User: The target is a tautomerase family protein from bacteria, and the binder is a nanobody.

Target sequence: MPLSKIEVCYSHLPTTVQALMNAVIQAQREVLQIPEHDRHIRYIEHRPEHFWIPPNKSQKYTLIEICMFYGRSIETKKKLYQTLVKNLTELGIPKDDIFILLQEQALENWGIRGGIAASEIDLGFKVEI
Starting binder sequence: QVQLQESGGGLVQAGGSLRLSCAASGYTGGFFNMGWYRQAPGKEREFVAAIFLGGIIYYADSVKGRFTISRDNAKNTVYLQMNSLKPEDTAVYYCAAEAFTGDERIYWGQGTQVTVSS

Predicted structure:
Amino acid sequence: MPLSKIEVCYSHLPTTVQALMNAVIQAQREVLQIPEHDRHIRYIEHRPEHFWIPPNKSQKYTLIEICMFYGRSIETKKKLYQTLVKNLTELGIPKDDIFILLQEQALENWGIRGGIAASEIDLGFKVEI
Amino acid sequence: QVQLQESGGGLVQAGGSLRLSCAASGYTGGFFNMGWYRQAPGKEREFVAAIFLGGIIYYADSVKGRFTISRDNAKNTVYLQMNSLKPEDTAVYYCAAEAFTGDERIYWGQGTQVTVSS
């Protein structure tokens, strides 16, 4: 159940936007073993004057933020970064324009099922290390 | 100067078929996304199909199973095979492409009319 954002200042074709969101979700499915219908992703296009790009980056600079349950191993995280970069470069985003931030949150920080802390619920799985 | 030119539109009876083509000229780089959109009178332009350089394909739900998109990367050309046409498919069909590089990276064709009579 990761919560994901893609943030850009470049106006892609609508189908490219759909493909970018699918690429992020597919990386999560493959690496984190997320259920097929568990898709929580937002796509945010900024006005270029409100999106300062670091030096040596192009206008295709793409920020990816993923908030997820705490407890994944560093090996899993590394594989996730690599899979995200692979999927996005196949869609024409230069690999040097891809920036990824993971934010891990303990189960008590997730209010789900109408306001219940996830730490208080048997979710039927354990996060793998 | 990059140009996208559609061809293959026309008048066809319901249940018939048409094949649209869109050729790009004036650009020597590649397009990672080529596709088709359509606009019926009084409606917003809507997505139909897209094909990426790596072979990933998307279809609108309304055309799945009836339309097939393909591309010839050497010719920078995208095709749309439209089978089992319905009157609701009547629209101007626009080719669109997104380039890897260049100052203007999204290109649109002028459109080709498809009319499906009942």
């Amino acid at each position: 159940m990761p919560l994901s954002k893609i943030e850009v200042c470049y106006s892609h074709l609508p189908t490219t936007v759909q493909a970018l969101m699918n690429a992020v979700i597919q990386a999560q499915r493959e690496v984190l073993q997320i259920p097929e219908h568990d898709r929580h992703i937002r796509y945010i296009e900024h006005r270029p004057e409100h999106f300062w790009i670091p030096p040596n980056k192009s206008q295709k600079y793409t920020l990816i933020e993923i908030c997820m349950f705490y407890g994944r191993s560093i090996e899993t995280k590394k594989k996730l970064y690599q899979t995200l970069v692979k999927n996005l470069t196949e869609l024409g985003i230069p690999k040097d324009d891809i920036f990824i931030l993971l934010q891990e949150q303990a189960l008590e920080n997730w209010g789900i099922r109408g306001g219940i802390a996830a730490s208080e619920i048997d979710l039927g799985f354990k996060v793998e290390i | 100067q990059v140009q996208l030119q559609e061809s293959g539109g026309g008048l066809v009876q319901a249940g018939g078929s048409l094949r649209l083509s869109c050729a790009a000229s004036g650009y020597t780089g590649g397009f990672f996304n080529m596709g088709w959109y359509r606009q019926a009178p009084g409606k917003e332009r809507e997505f139909v199909a897209a094909i990426f350089l790596g072979g990933i394909i998307y279809y609108a739900d309304s055309v799945k199973g009836r339309f097939t998109i393909s591309r010839d990367n050497a010719k920078n050309t995208v095709y749309l095979q439209m089978n089992s046409l319905k009157p609701e498919d009547t629209a101007v069909y626009y080719c669109a492409a997104e380039a890897f590089t260049g100052d203007e990276r999204i290109y649109w064709g002028q459109g080709t009319q498809v009319t499906v009579s009942s």

Nothing discussed here has been made or tested in a lab; the structures and the binding effects alike are computed predictions. Residues are numbered sequentially along each chain.

Take F100->T first, in CDR3 of the binder. Would that substitution be a step backward?

Advisor: No, more like standing still: predicted binding is about the same, so the starting design remains the baseline. F100 packs on the target's G92, and its backbone hydrogen-bonds to the target's K60. T100 only grazes both, and the binder's W108 loses its packing on the target's L13. Since so little changes overall, the aromatic ring probably contributes little in this starting pose.

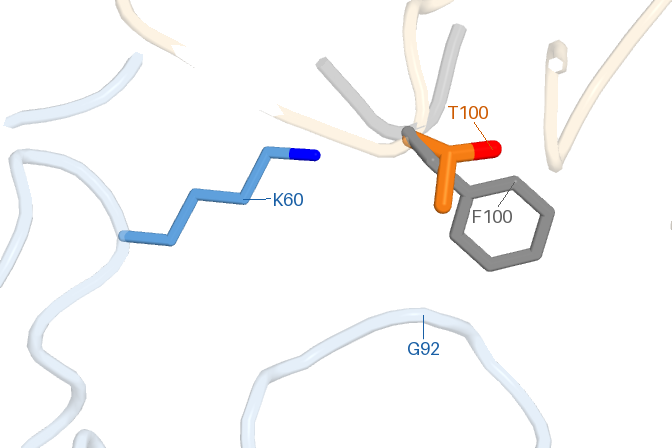
F100->T in close-up, with the old side chain in gray, the new one in orange, and the target's K60 and G92 in blue. Dashes in these pictures mark polar contacts in a single prediction; a bond that most other predictions lack is treated as absent in the text.

User: Now I56->L, in CDR2. Is binding to the target preserved in that mutant?

Advisor: Yes, essentially preserved, according to the prediction, and the baseline doesn't change. I56 lightly touches the target's L91, while L56 lightly touches the target's A19 instead. Both side chains are greasy and of similar size, which likely explains why neither has an edge.

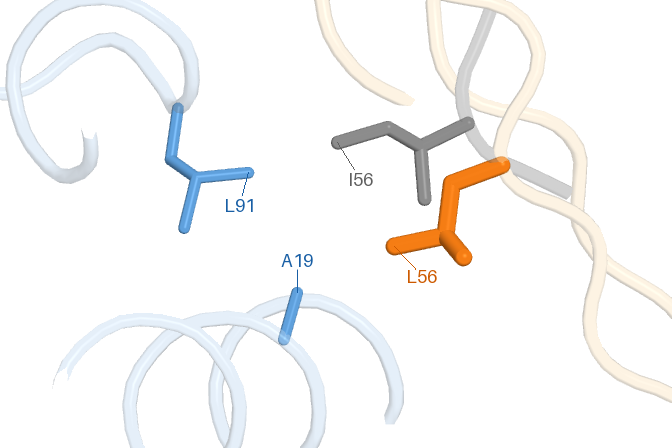
I56->L in close-up, with the target's A19 and L91.

User: Next is a double mutant in CDR3, T101->R + R105->L. A colleague thinks it binds the target more poorly than the baseline. Is that right?

Advisor: No, it is predicted to bind more strongly, and both substitutions carry forward into a new baseline. Position 101 has no steady contact with the target before or after. Position 105 packs on the target's Y10 either way, first as arginine and then as leucine. A greasy leucine may suit that aromatic ring better, but the two changes were made together, so neither can be given the credit.

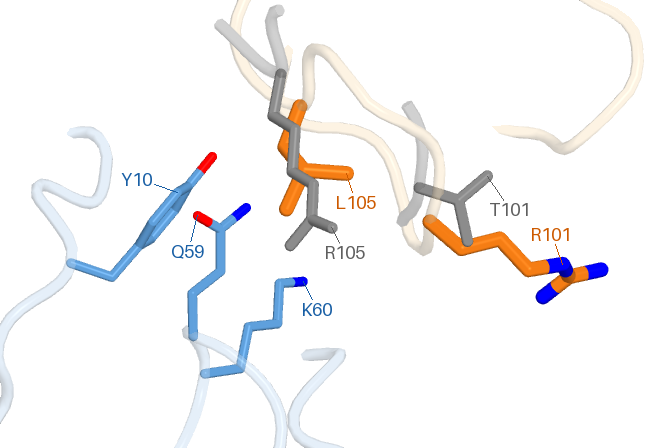
T101->R + R105->L in close-up, with the target's Y10, Q59 and K60.

User: On that new baseline, consider F52->R + E98->L, which pairs a CDR2 change with a CDR3 change. Would it be a step backward for this binder?

Advisor: Yes, a large one: predicted binding is far worse, and the baseline stays. F52 packs on the target's T15, T16, A19 and L91. The side chain of E98 hydrogen-bonds to the target's H12 and T16 and to the backbone of L13. In the mutant, the model no longer settles on a reliable placement, so no new contacts can be read. The pair puts a charge where a greasy ring sat and removes a charged group that was hydrogen-bonding. Either could do the damage, and this mutant can't say which.

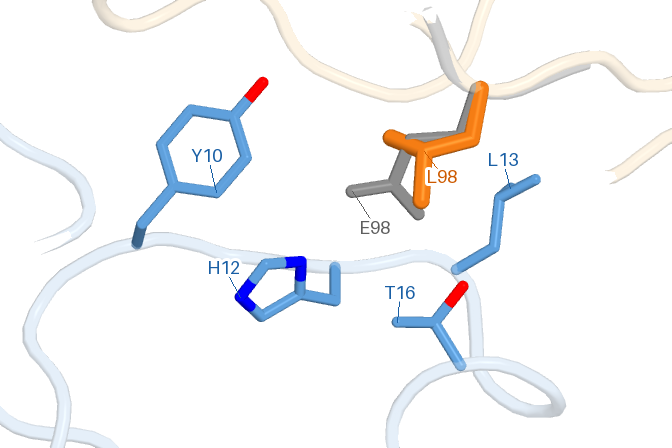
E98->L in close-up, the variant laid onto the earlier design's pose, with the target's Y10, H12, L13 and T16.

User: What about E98->T + A99->D, neighbors in CDR3? Is binding to the target preserved?

Advisor: No, it's sharply reduced in the prediction, and the baseline stays. E98 has the hydrogen bonds just described, while A99 only brushes the target's K60. Again the mutant gives no dependable pose. Threonine is polar but shorter than glutamate and uncharged, so it may not replace those bonds. Still, A99->D came along with it, and the blame can't be divided.

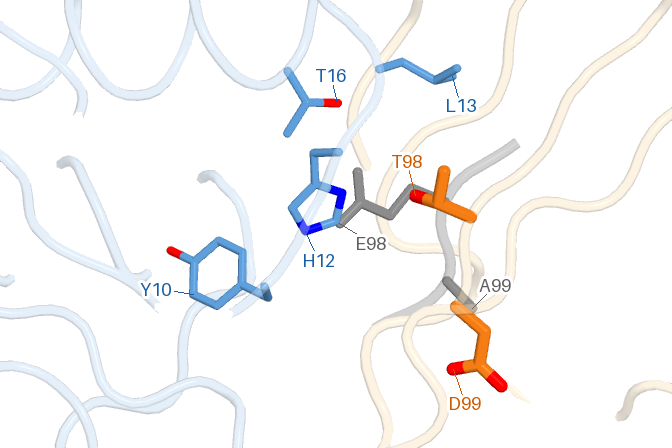
E98->T + A99->D in close-up, with the target's Y10, H12, L13 and T16.

User: My colleague also expects D103->P, further along CDR3, to bind more poorly than the baseline. Do you agree?

Advisor: No, the prediction favors the mutant, and P103 joins the baseline. The contacts don't explain why, since neither D103 nor P103 steadily touches the target. Proline is a rigid residue, so one possibility is that it helps hold the CDR3 loop in a suitable shape.

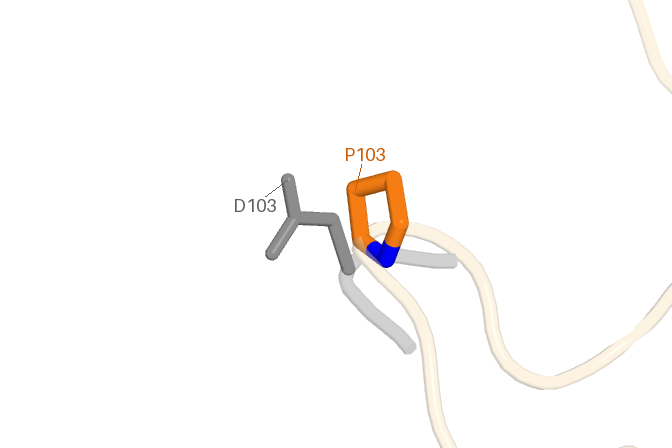
D103->P in close-up, with no target residue near enough to be drawn.

User: Back to CDR2 with F52->D, this time alone. A step backward?

Advisor: Yes, binding is predicted to be far worse, and the baseline is unchanged. F52 packs on the target's T15, T16, A19 and L91, and with D52 the model finds no trustworthy arrangement. Here a single substitution is responsible. A small, negatively charged side chain is probably a poor replacement for a ring resting against greasy A19 and L91.

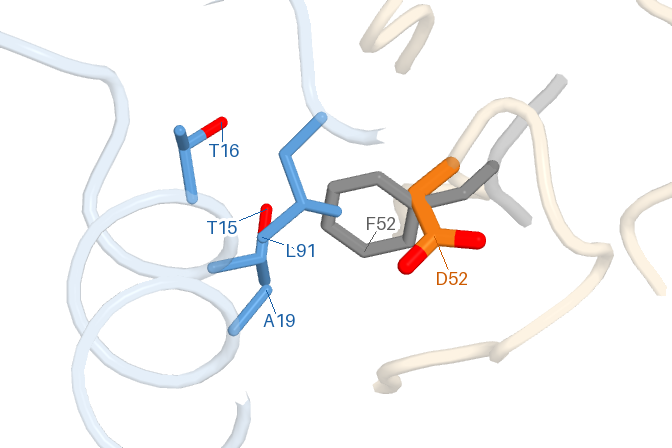
F52->D in close-up, with the target's T15, T16, A19 and L91.

User: And E98->Y, also alone. Does that mutant preserve binding?

Advisor: No, predicted binding falls a long way, and the baseline stays. E98 hydrogen-bonds to the target's H12 and T16 and to the backbone of L13, and it packs against all three residues. The Y98 mutant has no pose worth reading. Tyrosine can form hydrogen bonds, but it is bulkier than glutamate and has no negative charge, so it likely can't fill the same role.

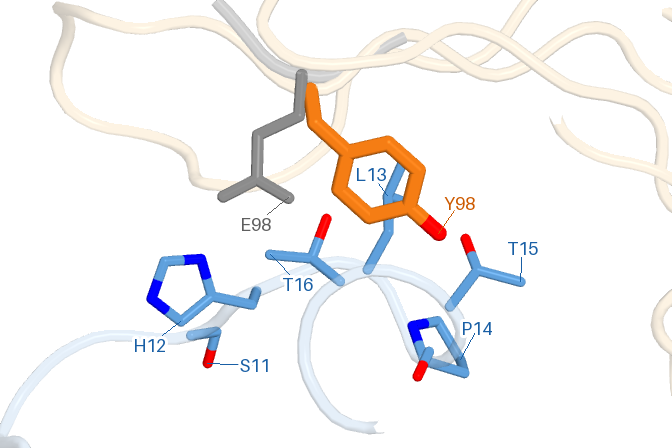
E98->Y in close-up, the variant laid onto the earlier design's pose, with the target's S11, H12, L13, P14, T15 and T16.

User: Position 56 again, now I56->T. My colleague thinks it weakens binding relative to the baseline. What is your view?

Advisor: The prediction goes the other way: binding improves, and T56 is carried forward. I56 makes no steady contact with the target. The T56 side chain hydrogen-bonds to the backbone of the target's E90 and packs on L91. Nearby, the binder's G54 gains a backbone-to-backbone hydrogen bond with L91, and F100 now packs on the target's S58, though Y37 loses its packing on P14. Threonine's hydroxyl is the likely advantage, because isoleucine and leucine have no side-chain group that can hydrogen-bond.

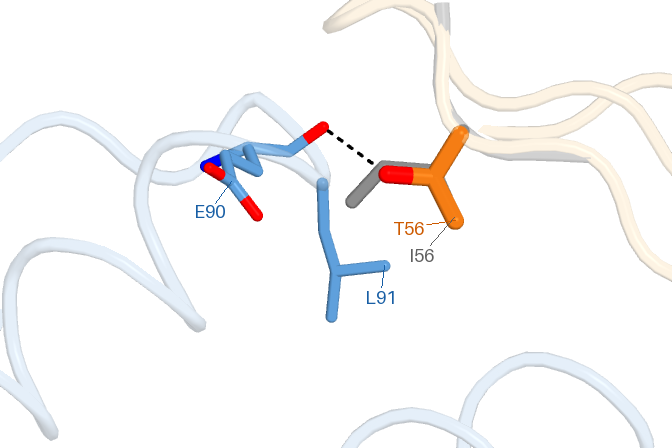
I56->T in close-up, the old binder laid onto the new pose, with the target's E90 and L91.

User: F52->Y keeps an aromatic ring at position 52. Would that be a step backward?

Advisor: Yes, and a big one by prediction, so F52 stays in the baseline. Y52 still packs on the target's T16, A19 and L91, and its side chain even adds hydrogen bonds to T16 and to the backbone of T15 and T16. Its neighbors lose out: the binder's N33 gives up its packing on L13 and its hydrogen bond to T15, and A50 no longer packs on T15. The added hydroxyl may shift the fit around it, at a cost the new bonds don't repay.

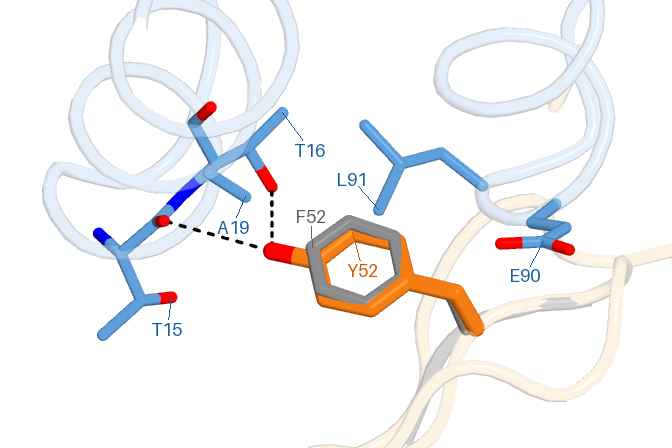
F52->Y in close-up, with the target's T15, T16, A19, E90 and L91.

User: Y58->L is also in CDR2. Is binding preserved in this mutant?

Advisor: Preserved and improved, in the prediction, and L58 enters the baseline. That isn't obvious from position 58 itself. Y58 packs on the target's A19 and hydrogen-bonds to N22, whereas L58 only skims T15 and A19. The gains are elsewhere: the binder's Y37 now packs on T15, and T56 adds a backbone-to-backbone hydrogen bond with E90. Perhaps the smaller side chain lets its neighbors settle better.

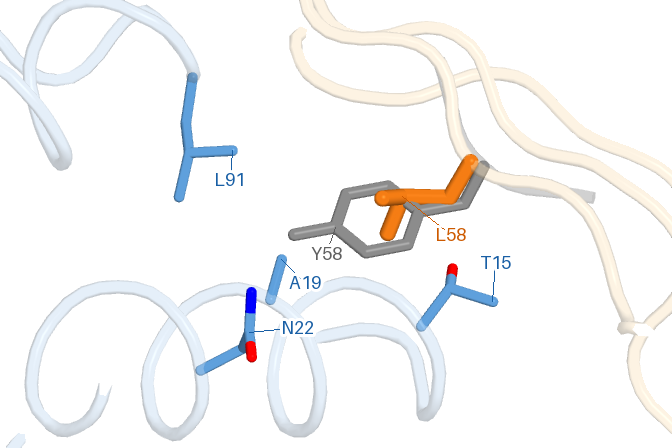
Y58->L in close-up, with the target's T15, A19, N22 and L91.

User: For F52->W, a larger aromatic, my colleague again predicts poorer binding than the baseline. Is that so?

Advisor: Yes, your colleague's view matches the prediction, which is far worse, and the baseline holds. W52 keeps the packing on the target's T16, A19 and L91, and adds packing on T15 and a hydrogen bond to T16. Meanwhile N33 loses its contacts with L13 and T15, and Y37 loses its hydrogen bond to the backbone of T15. The extra bulk probably disturbs the surrounding fit.

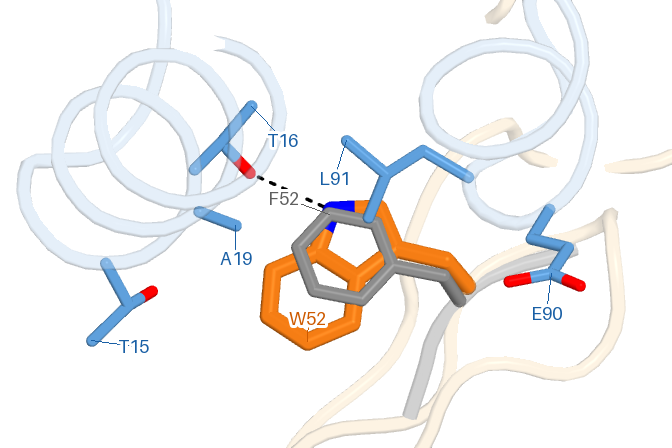
F52->W in close-up, with the target's T15, T16, A19, E90 and L91.

User: Then N33 itself, in CDR1. Would N33->T be a step backward?

Advisor: Neither backward nor forward: predicted binding is about equal, and N33 stays in the baseline. N33 packs on the target's L13 and hydrogen-bonds to T15 and T16, while T33 just grazes L13 and T16. F52 gains packing on T15, but Y37 loses a hydrogen bond to T15, A50 its packing there, and E98 its packing on T16. Those losses would suggest a weaker binder, so the contacts don't account for the tie.

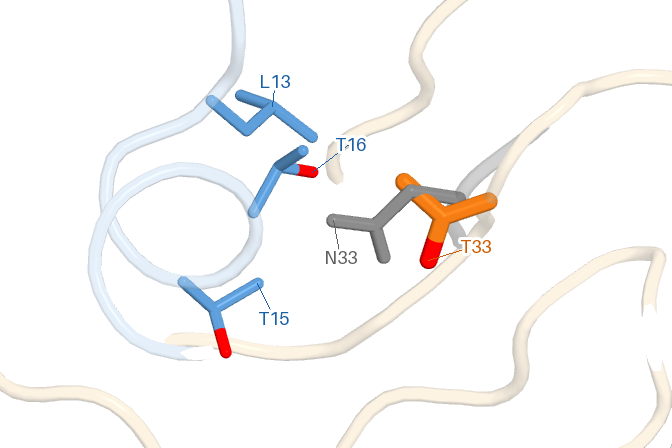
N33->T in close-up, with the target's L13, T15 and T16.

User: Does G55->S, in CDR2, preserve binding?

Advisor: Yes, the prediction is essentially level, and the baseline keeps G55. Glycine and serine each touch the target's E90 only lightly. Serine's small polar side chain apparently finds nothing useful to hold.

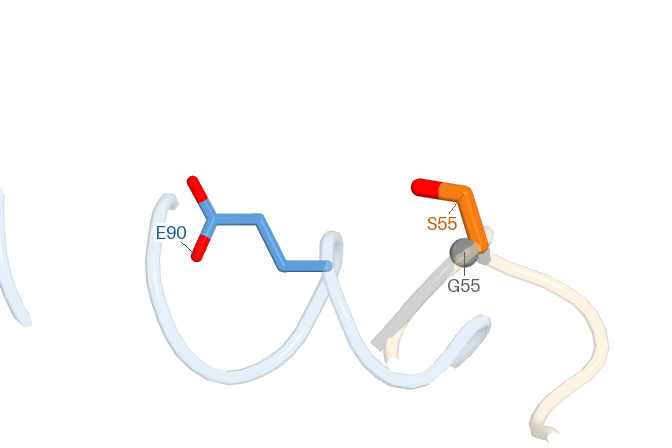
G55->S in close-up, with the target's E90.

User: Now L58->S + L105->M, one change in CDR2 and one in CDR3. Does this double mutant bind more poorly than the baseline, as my colleague believes?

Advisor: Yes, it is predicted to be worse, and the baseline stays. S58 loses even the light touches L58 had on the target's T15 and A19. M105 still packs on Y10 but no longer on Q59, and F100 loses its packing on S58. Both changes replace leucine, which may be the better greasy fit, but the loss can't be assigned to either one.

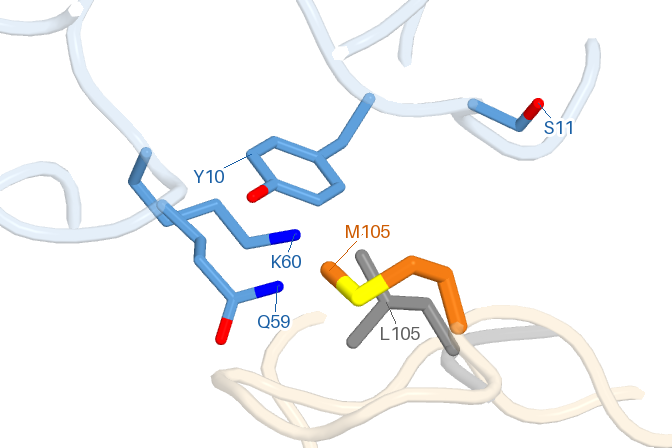
L105->M in close-up, with the target's Y10, S11, Q59 and K60.

User: Which design comes out best overall, and what does this target want from a binder?

Advisor: The best is the baseline that already includes T101->R, R105->L, D103->P, I56->T and Y58->L. It is predicted to bind far better than the starting design.

Final binder sequence: QVQLQESGGGLVQAGGSLRLSCAASGYTGGFFNMGWYRQAPGKEREFVAAIFLGGTILYADSVKGRFTISRDNAKNTVYLQMNSLKPEDTAVYYCAAEAFRGPELIYWGQGTQVTVSS

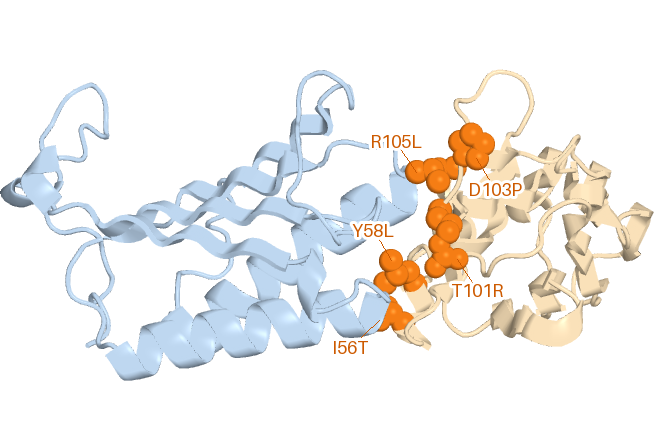
The whole final complex, with the target in pale blue, the binder in pale orange, and the side chains that differ from the start as orange spheres.

The predictions favor phenylalanine at position 52, against the target's T16, A19 and L91. Aspartate, tyrosine and tryptophan each do far worse there, so avoid charge, an added hydroxyl or extra bulk. Arginine also fails, though only alongside E98->L.

They favor glutamate at position 98, which reaches H12, T16 and the backbone of L13, and in the final model also forms a salt bridge with K60. Tyrosine fails there alone; leucine and threonine fail in pairs.

At position 56, a small side chain that can hydrogen-bond to the backbone of E90 is favored over a purely greasy one. Position 58 prefers leucine to tyrosine. Leucine at 105, facing Y10, looks favorable, but every test of it came with another change. P103 helps without touching the target, so loop shape may matter too.

Positions 33 and 55 tolerate the swaps tried. So did 100, but only in the starting design, before F100 gained its packing on S58. Finally, new contacts aren't enough by themselves: Y52 and W52 both add some, yet disturb their neighbors and are predicted to bind far worse.